# Tuning a minibinder against a DinB family protein

The target is a DinB family protein from Flavobacteriaceae. Its binding site is a largely hydrophobic stretch of helices, bordered by charged residues and loops. The binder is a 77-residue minibinder that presents its second and third helices to this surface.

Target sequence: MRNTSGKLAVFCIYHICITQKDLLNYCTKKNYTAPSWPEDYWPKSKAPDSEKEWQELKNQFEQTQKSLIALLKKEETDLLQPVASTKKHSLLREIGLVIEHNAYHGGQLVILLRLLGVIEN

Starting binder: MFDFDKAVKAYNELDESGGDSLPLPLIILLRGINLIILPVLNGEEKITKEEEEVFEKAREFYKEFREKYRDKLKRFQ

Modelled complex:
């Protein structure tokens, strides 16, 4: 992805992946300290320039999604209970935020992928 | 591929019967919304119309979900 639309699509993917992992950690880790907003939620470079970075994003996203679904499928999970890291927020609320965030940026991604010819008209 | 319509139908039947329908809509939404993301991460050259359509259906279902669970989605006071 060498043009502006391709760089924006990479930004969207990175942001989705990092935020999804952050929210899973917020739900499941007792003393979790979130990454520094906004600097750590976006790529530092103008574009990711390594296959290694891309593979790391892929693995992270897949594992985080599997973990979120597994958490939701456990019978002992109480969606209305506070998450591990704080008493302020329910598990339902935090997973809802993952969905809202992925839906919003997924919409941006669809537009970018259409401009790149990955999605046909 | 994830059968979004079948999953929503199963959720609606459980919900109408008075059963505990959570967490089913969350699982449906995670899988449906992420259908546009995973193929890109896997290096696939094309996203199918079916994947795009399910993503858009999932976005509509999310709006319904937000409305239905609005009070529960707020943080604790």
């Amino acid at each position: 992805m060498r043009n502006t639309s391709g760089k924006l699509a990479v930004f969207c993917i990175y942001h989705i992946c990092i935020t999804q992992k952050d929210l899973l950690n917020y739900c499941t880790k007792k003393n979790y300290t979130a990454p520094s907003w906004p600097e750590d939620y976006w790529p530092k470079s103008k574009a990711p320039d390594s296959e290694k970075e891309w593979q790391e994003l892929k693995n992270q996203f897949e594992q985080t999604q599997k973990s979120l679904i597994a958490l939701l499928k456990k019978e002992e999970t109480d969606l209305l209970q506070p998450v591990a890291s704080t008493k302020k927020h329910s598990l339902l609320r935090e997973i809802g935020l993952v969905i809202e965030h992925n839906a919003y940026h997924g919409g941006q991604l669809v537009i970018l992928l259409r401009l790149l010819g990955v999605i046909e008209n | 591929m994830f059968d979004f319509d079948k999953a929503v139908k199963a959720y609606n039947e459980l919900d109408e019967s008075g059963g505990d329908s959570l967490p089913l809509p969350l699982i449906i939404l995670l899988r449906g919304i992420n259908l546009i993301i995973l193929p890109v991460l896997n290096g696939e050259e094309k996203i199918t119309k079916e994947e795009e359509e399910v993503f858009e259906k999932a976005r509509e279902f999310y709006k319904e979900f937000r409305e239905k669970y609005r009070d529960k989605l707020k943080r604790f006071q």

All structures and binding effects here are predictions; none is measured. Each step applies its swaps, always in the binder, to the running best, which is initially the starting design.

## Step 1: L29I, R31F, I36D

These swaps are predicted to weaken binding greatly. Binder helix 2 originally rests L29 on target I99, R31 on target I69 and I36 on target V110. The variant cannot be placed reliably. A carboxylate facing V110 is a plausible liability, since it would shed water without gaining a partner.

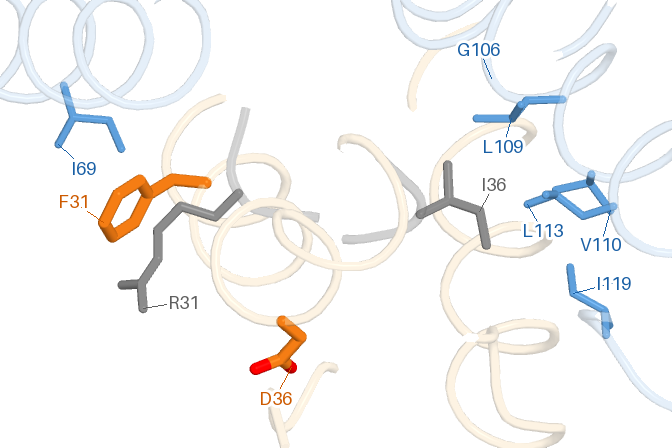
R31F and I36D laid onto the earlier pose near target I69 and V110, with old side chains gray, new ones orange and target residues blue. In every panel, a dashed line is a polar contact in that particular model; the text counts only contacts that most of the models share.

## Step 2: L30I, E52L, F65W

Together, these are predicted to strengthen binding, and all are carried forward. Binder position 30 keeps target I99 and trades L68 for Q65 and I69. In helix 3, E52L gives up a salt bridge to target R114 and packs against V110, while the larger W65 reaches target L92. Binder loop residue I47 also gains a backbone hydrogen bond to target E120. The added hydrophobic packing may outweigh the lost salt bridge, but no swap can be credited alone.

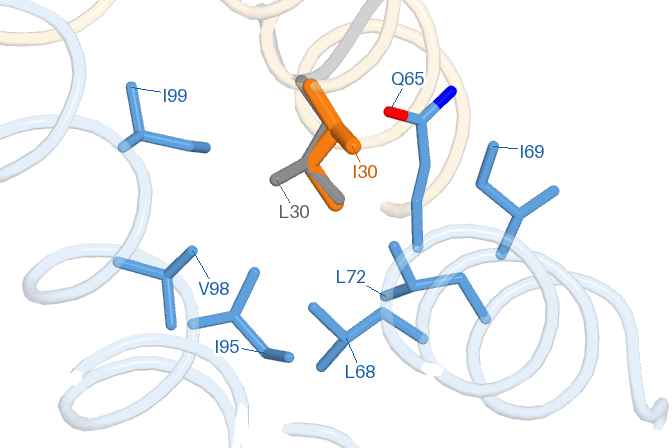
L30I among target Q65, L68, I69 and I99.

## Step 3: D15L, F55L

The pair is predicted to be very damaging. Binder position 15, in helix 1, stays clear of the target. Binder F55 lies over target G106, G107 and V110, whereas leucine only grazes A103 and V110. Glycines leave the helix surface open, and a broad ring probably covers it better.

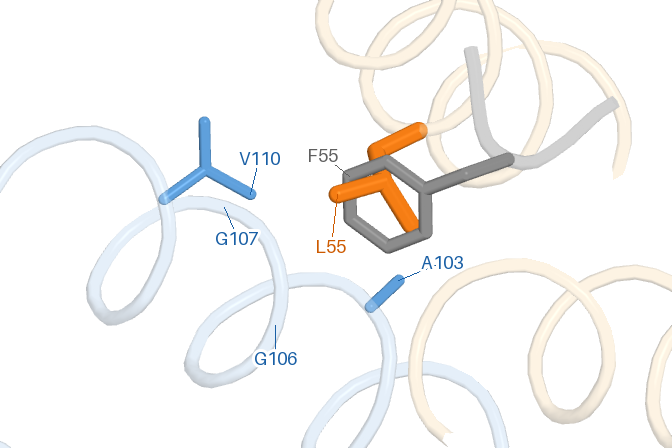
F55L opposite target A103, G106, G107 and V110.

## Step 4: L29K, I30F, L38I

Predicted binding weakens sharply. Binder K29 loses the packing on target I99, and I38 only brushes target F61. Binder F30 spreads onto target Q20, L68 and V98, but binder N34 loses its hydrogen bond to Q20. The ring may crowd its neighbours, so touching more residues need not mean a better fit.

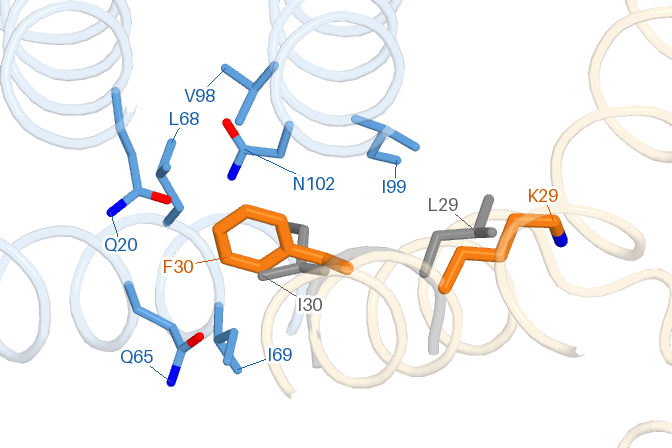
I30F and L29K near target Q20, Q65, L68 and I99.

## Step 5: I36L, P39V

This combination is predicted to be advantageous and joins the running best. Binder L36 lightly touches target G106, L109, V110 and L113, where isoleucine packed on V110. Position 39 has no lasting target contact either way. Elsewhere, binder F55 gains target A103 and Y62 hydrogen-bonds to target E100, while binder L26 loses target I99. These mixed changes do not clearly explain the gain; removing proline might allow a more regular helix 2.

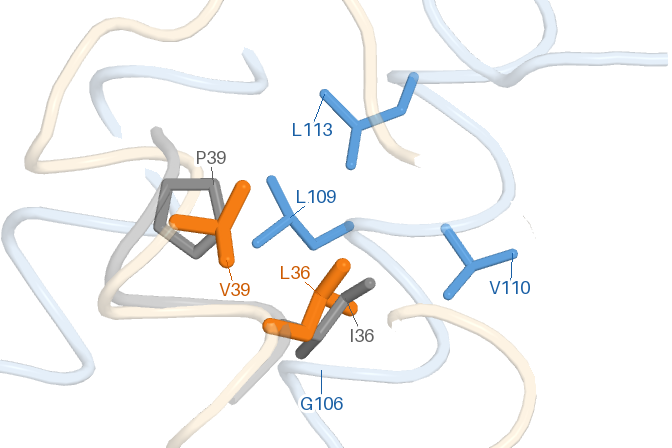
I36L and P39V, with target G106, L109, V110 and L113.

## Step 6: Y11F, L35H, I37T

The trio is predicted to weaken binding. Binder positions 11 and 35 have no steady target partner before or after. The smaller binder T37 keeps target F61, loses I16 and N102, and picks up I13. The contacts do not reveal which swap is responsible.

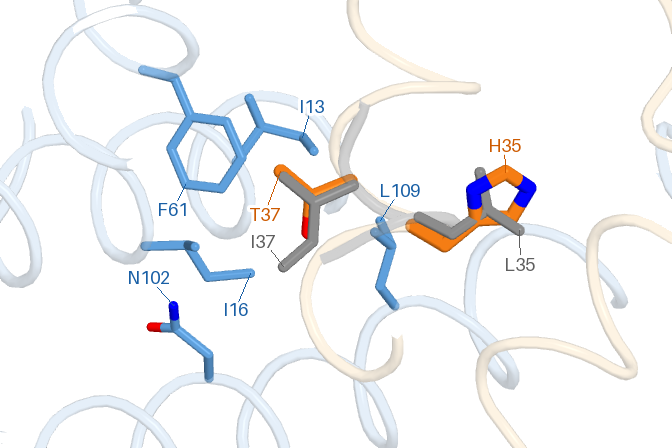
I37T and L35H, with target I13, I16, F61 and N102.

## Step 7: L26F, N34Q, L52V

Here the swaps are predicted to be damaging. Binder F26 exchanges target L79 for I99, Q34 keeps hydrogen bonds to target Q20, Q65 and N102, and V52 still meets target V110 and I119. Binder I27 slips off target I69, and Y62 loses its bond to target E100. The new shapes may shift the fit despite their similar chemistry.

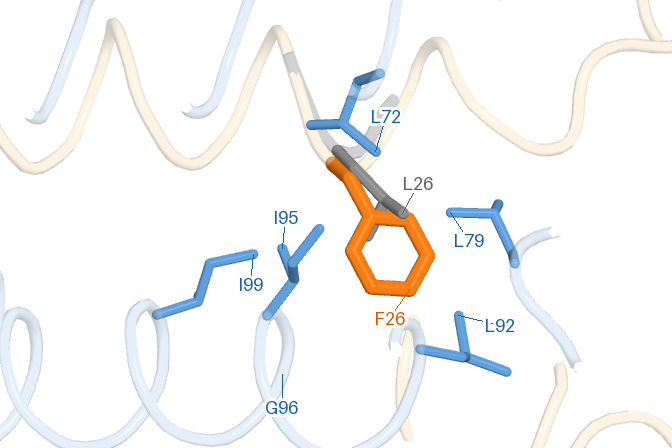
L26F beside target L72, L79, L92, I95 and I99.

## Step 8: L38R, L41Q, F55N

These are predicted to weaken binding severely, and no trustworthy complex emerges. In the running best, binder L38 rests on target F61 and E62, and F55 covers the target's glycine patch. Binder L41, in helix 2, sits in a pocket of target I13, C17, W54, L57, K58 and F61. Polar replacements probably suit these mostly nonpolar surfaces poorly.

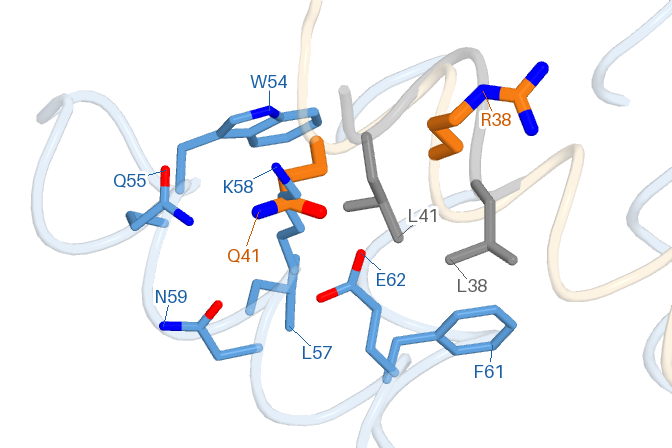
L41Q and L38R laid onto the earlier pose near target W54, K58, F61 and E62.

## Step 9: L26M, I27E, L41Q

The set is predicted to be highly damaging, leaving the binder's position uncertain. Binder L26 normally meets target L72, L79, L92 and I95, while I27 meets target I69, L72 and K73. Glutamate could in principle pair with K73, but would also face hydrophobic residues. Glutamine again brings an amide to the pocket around binder L41.

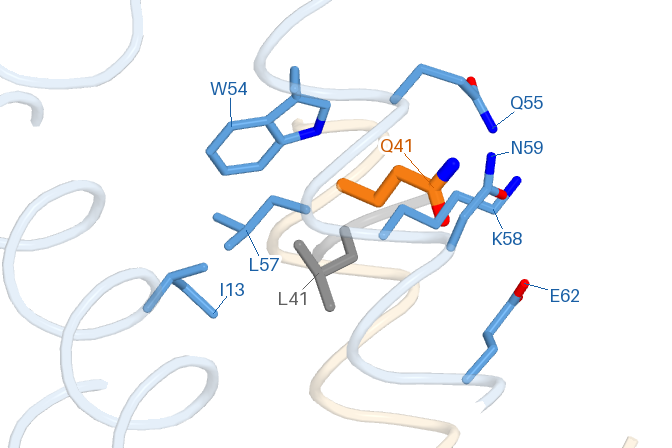
L41Q laid onto the earlier pose near target I13, W54, L57 and K58.

## Step 10: L41R, R59L

A large weakening of binding is predicted, with no dependable placement. Binder R59, in helix 3, only skims target A103 and G107, so L41R is the likelier cause. Arginine would carry a positive charge into a hydrophobic pocket bordered by target K58.

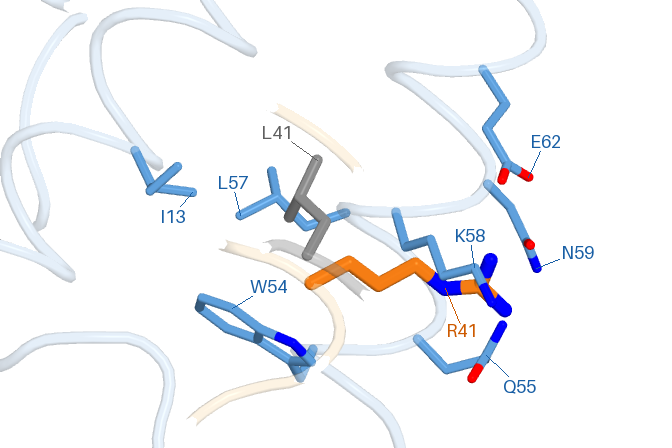
L41R laid onto the earlier pose near target I13, W54, L57 and K58.

## Step 11: I33L, L38F, L41R

These swaps are also predicted to weaken binding greatly. Binder I33 ordinarily packs against target N102 and A103, and L38 against target F61 and E62. Both positions stay hydrophobic, yet no convincing complex forms, which again casts suspicion on arginine at 41.

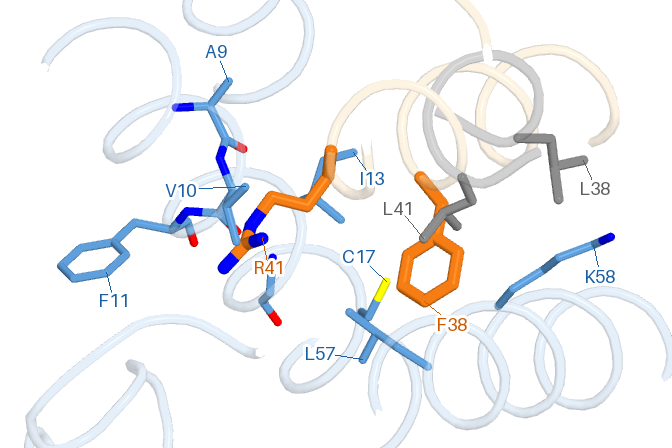
L41R and L38F laid onto the earlier pose near target I13, C17, L57 and K58.

## Step 12: L52K, Y69L

Both together are predicted to be strongly damaging. Binder K52 keeps target I119, loses V110 and puts a positive charge near target R114. Further along helix 3, Y69L removes packing on target L92. Charge repulsion and lost hydrophobic cover may both contribute.

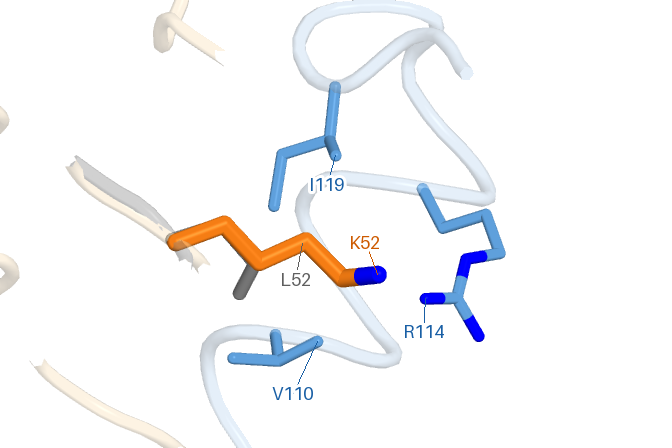
L52K beside target V110, R114 and I119.

## Step 13: N34H, L41F

The prediction is weaker binding. Binder H34 preserves the hydrogen bonds to target Q20, Q65 and N102, and F41 meets the same pocket residues as leucine. However, binder I27, I37 and F55 lose target I69, N102 and A103, respectively. The bulkier rings may nudge the helices out of place.

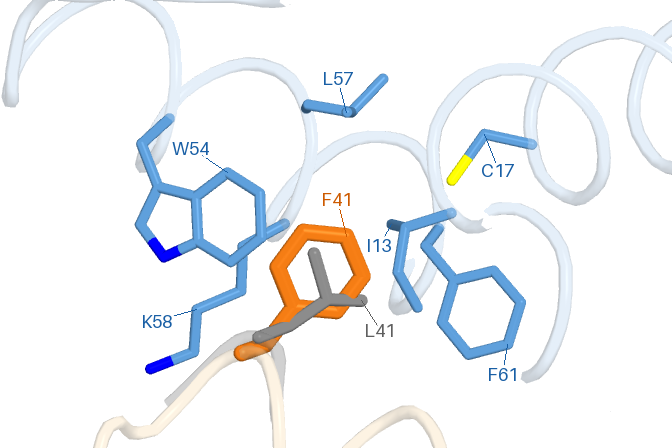
L41F among target I13, C17, W54, L57, K58 and F61.

## Step 14: L26D, N34D, R59Q

This variant is predicted to weaken binding substantially. Binder D26 retains only target L72 from its hydrophobic cluster. Binder D34 still bonds to target Q65 and N102 but loses Q20, perhaps because aspartate lacks asparagine's donor group. A new hydrogen bond from binder Q59 to the backbone of target A103 appears not to compensate.

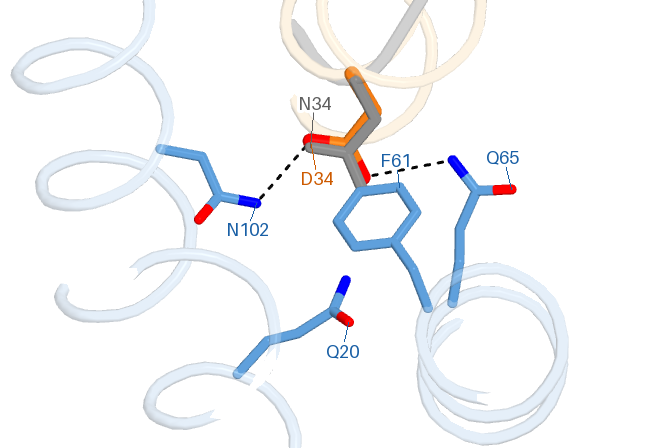
N34D among target Q20, F61, Q65 and N102.

## Step 15: I37T, F76Q

The pair is predicted to be tolerated, with little change, so the running best stays. Binder T37 again trades target I16 and N102 for I13, while neighbouring L36 settles onto target L109 and V110, possibly offsetting the loss. Binder position 76 has no steady contact with either side chain.

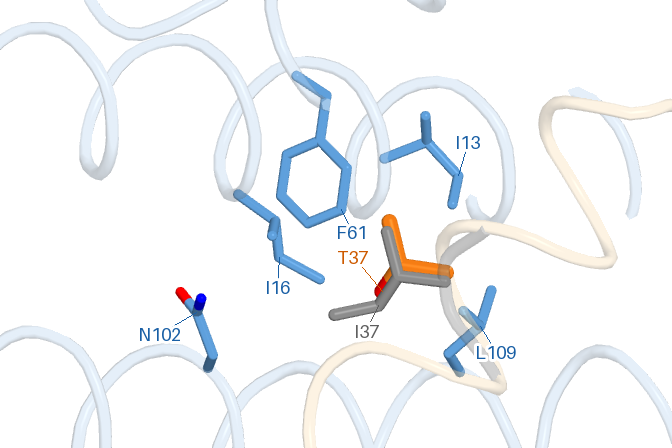
I37T near target I13, I16, F61 and N102.

## Step 16: P25A, I37T

These swaps are predicted to leave binding about the same and are not kept. Binder position 25, early in helix 2, makes no lasting target contact, and T37 and L36 rearrange as before. Since I37T is tolerated in both pairings, the predicted weakening in step 6 more likely involves Y11F or L35H.

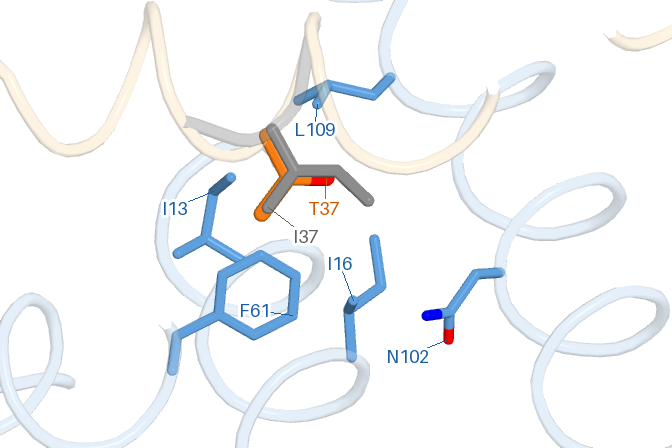
I37T with target I13, I16, F61, N102 and L109.

## The final design

The overall best comes from step 5 and carries L30I, I36L, P39V, E52L and F65W. It is predicted to bind more strongly than the start, with a confidently modelled interface.

Final binder: MFDFDKAVKAYNELDESGGDSLPLPLIILIRGINLLILVVLNGEEKITKEELEVFEKAREFYKEWREKYRDKLKRFQ

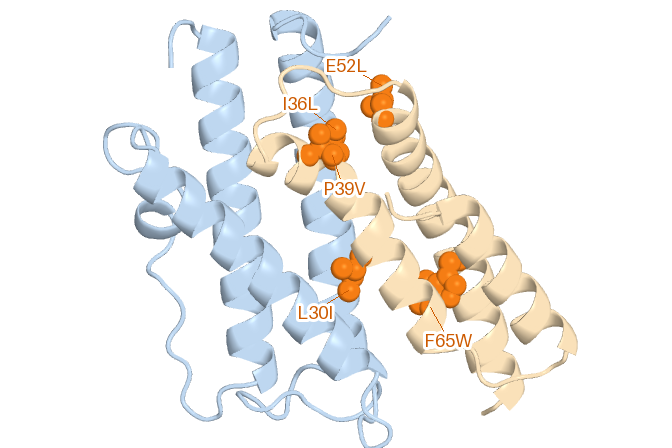
The final complex, with the target pale blue, the binder pale orange and side chains that differ from the start as orange spheres.

## What this target wants

Because swaps come in groups, preferences at single positions are inferences. The predictions favor a hydrophobic face on binder helix 2, with L26 against target L72, L92 and I95, L29 and I30 against target I99, and L41 in the pocket by target W54 and F61. Within that face, they favor asparagine at binder position 34, bonding to target Q20, Q65 and N102. Binder position 37 accepts isoleucine or threonine, and a valine at 39 accompanies a predicted gain, together with leucine at 36.

On binder helix 3, they favor F55 over target G106 and G107, leucine at 52 against target V110, and Y69 against target L92. Binder Y62 and R66 pair with target E100, and the loop at I47 makes backbone bonds to target V118 and E120.

Above all, the predictions argue against glutamine or arginine at binder position 41. They also disfavor charges at 26, 27, 29 or 36, a positive charge near target R114, a smaller side chain at 55, and bulky rings in place of the aliphatic residues at 26, 30 and 41.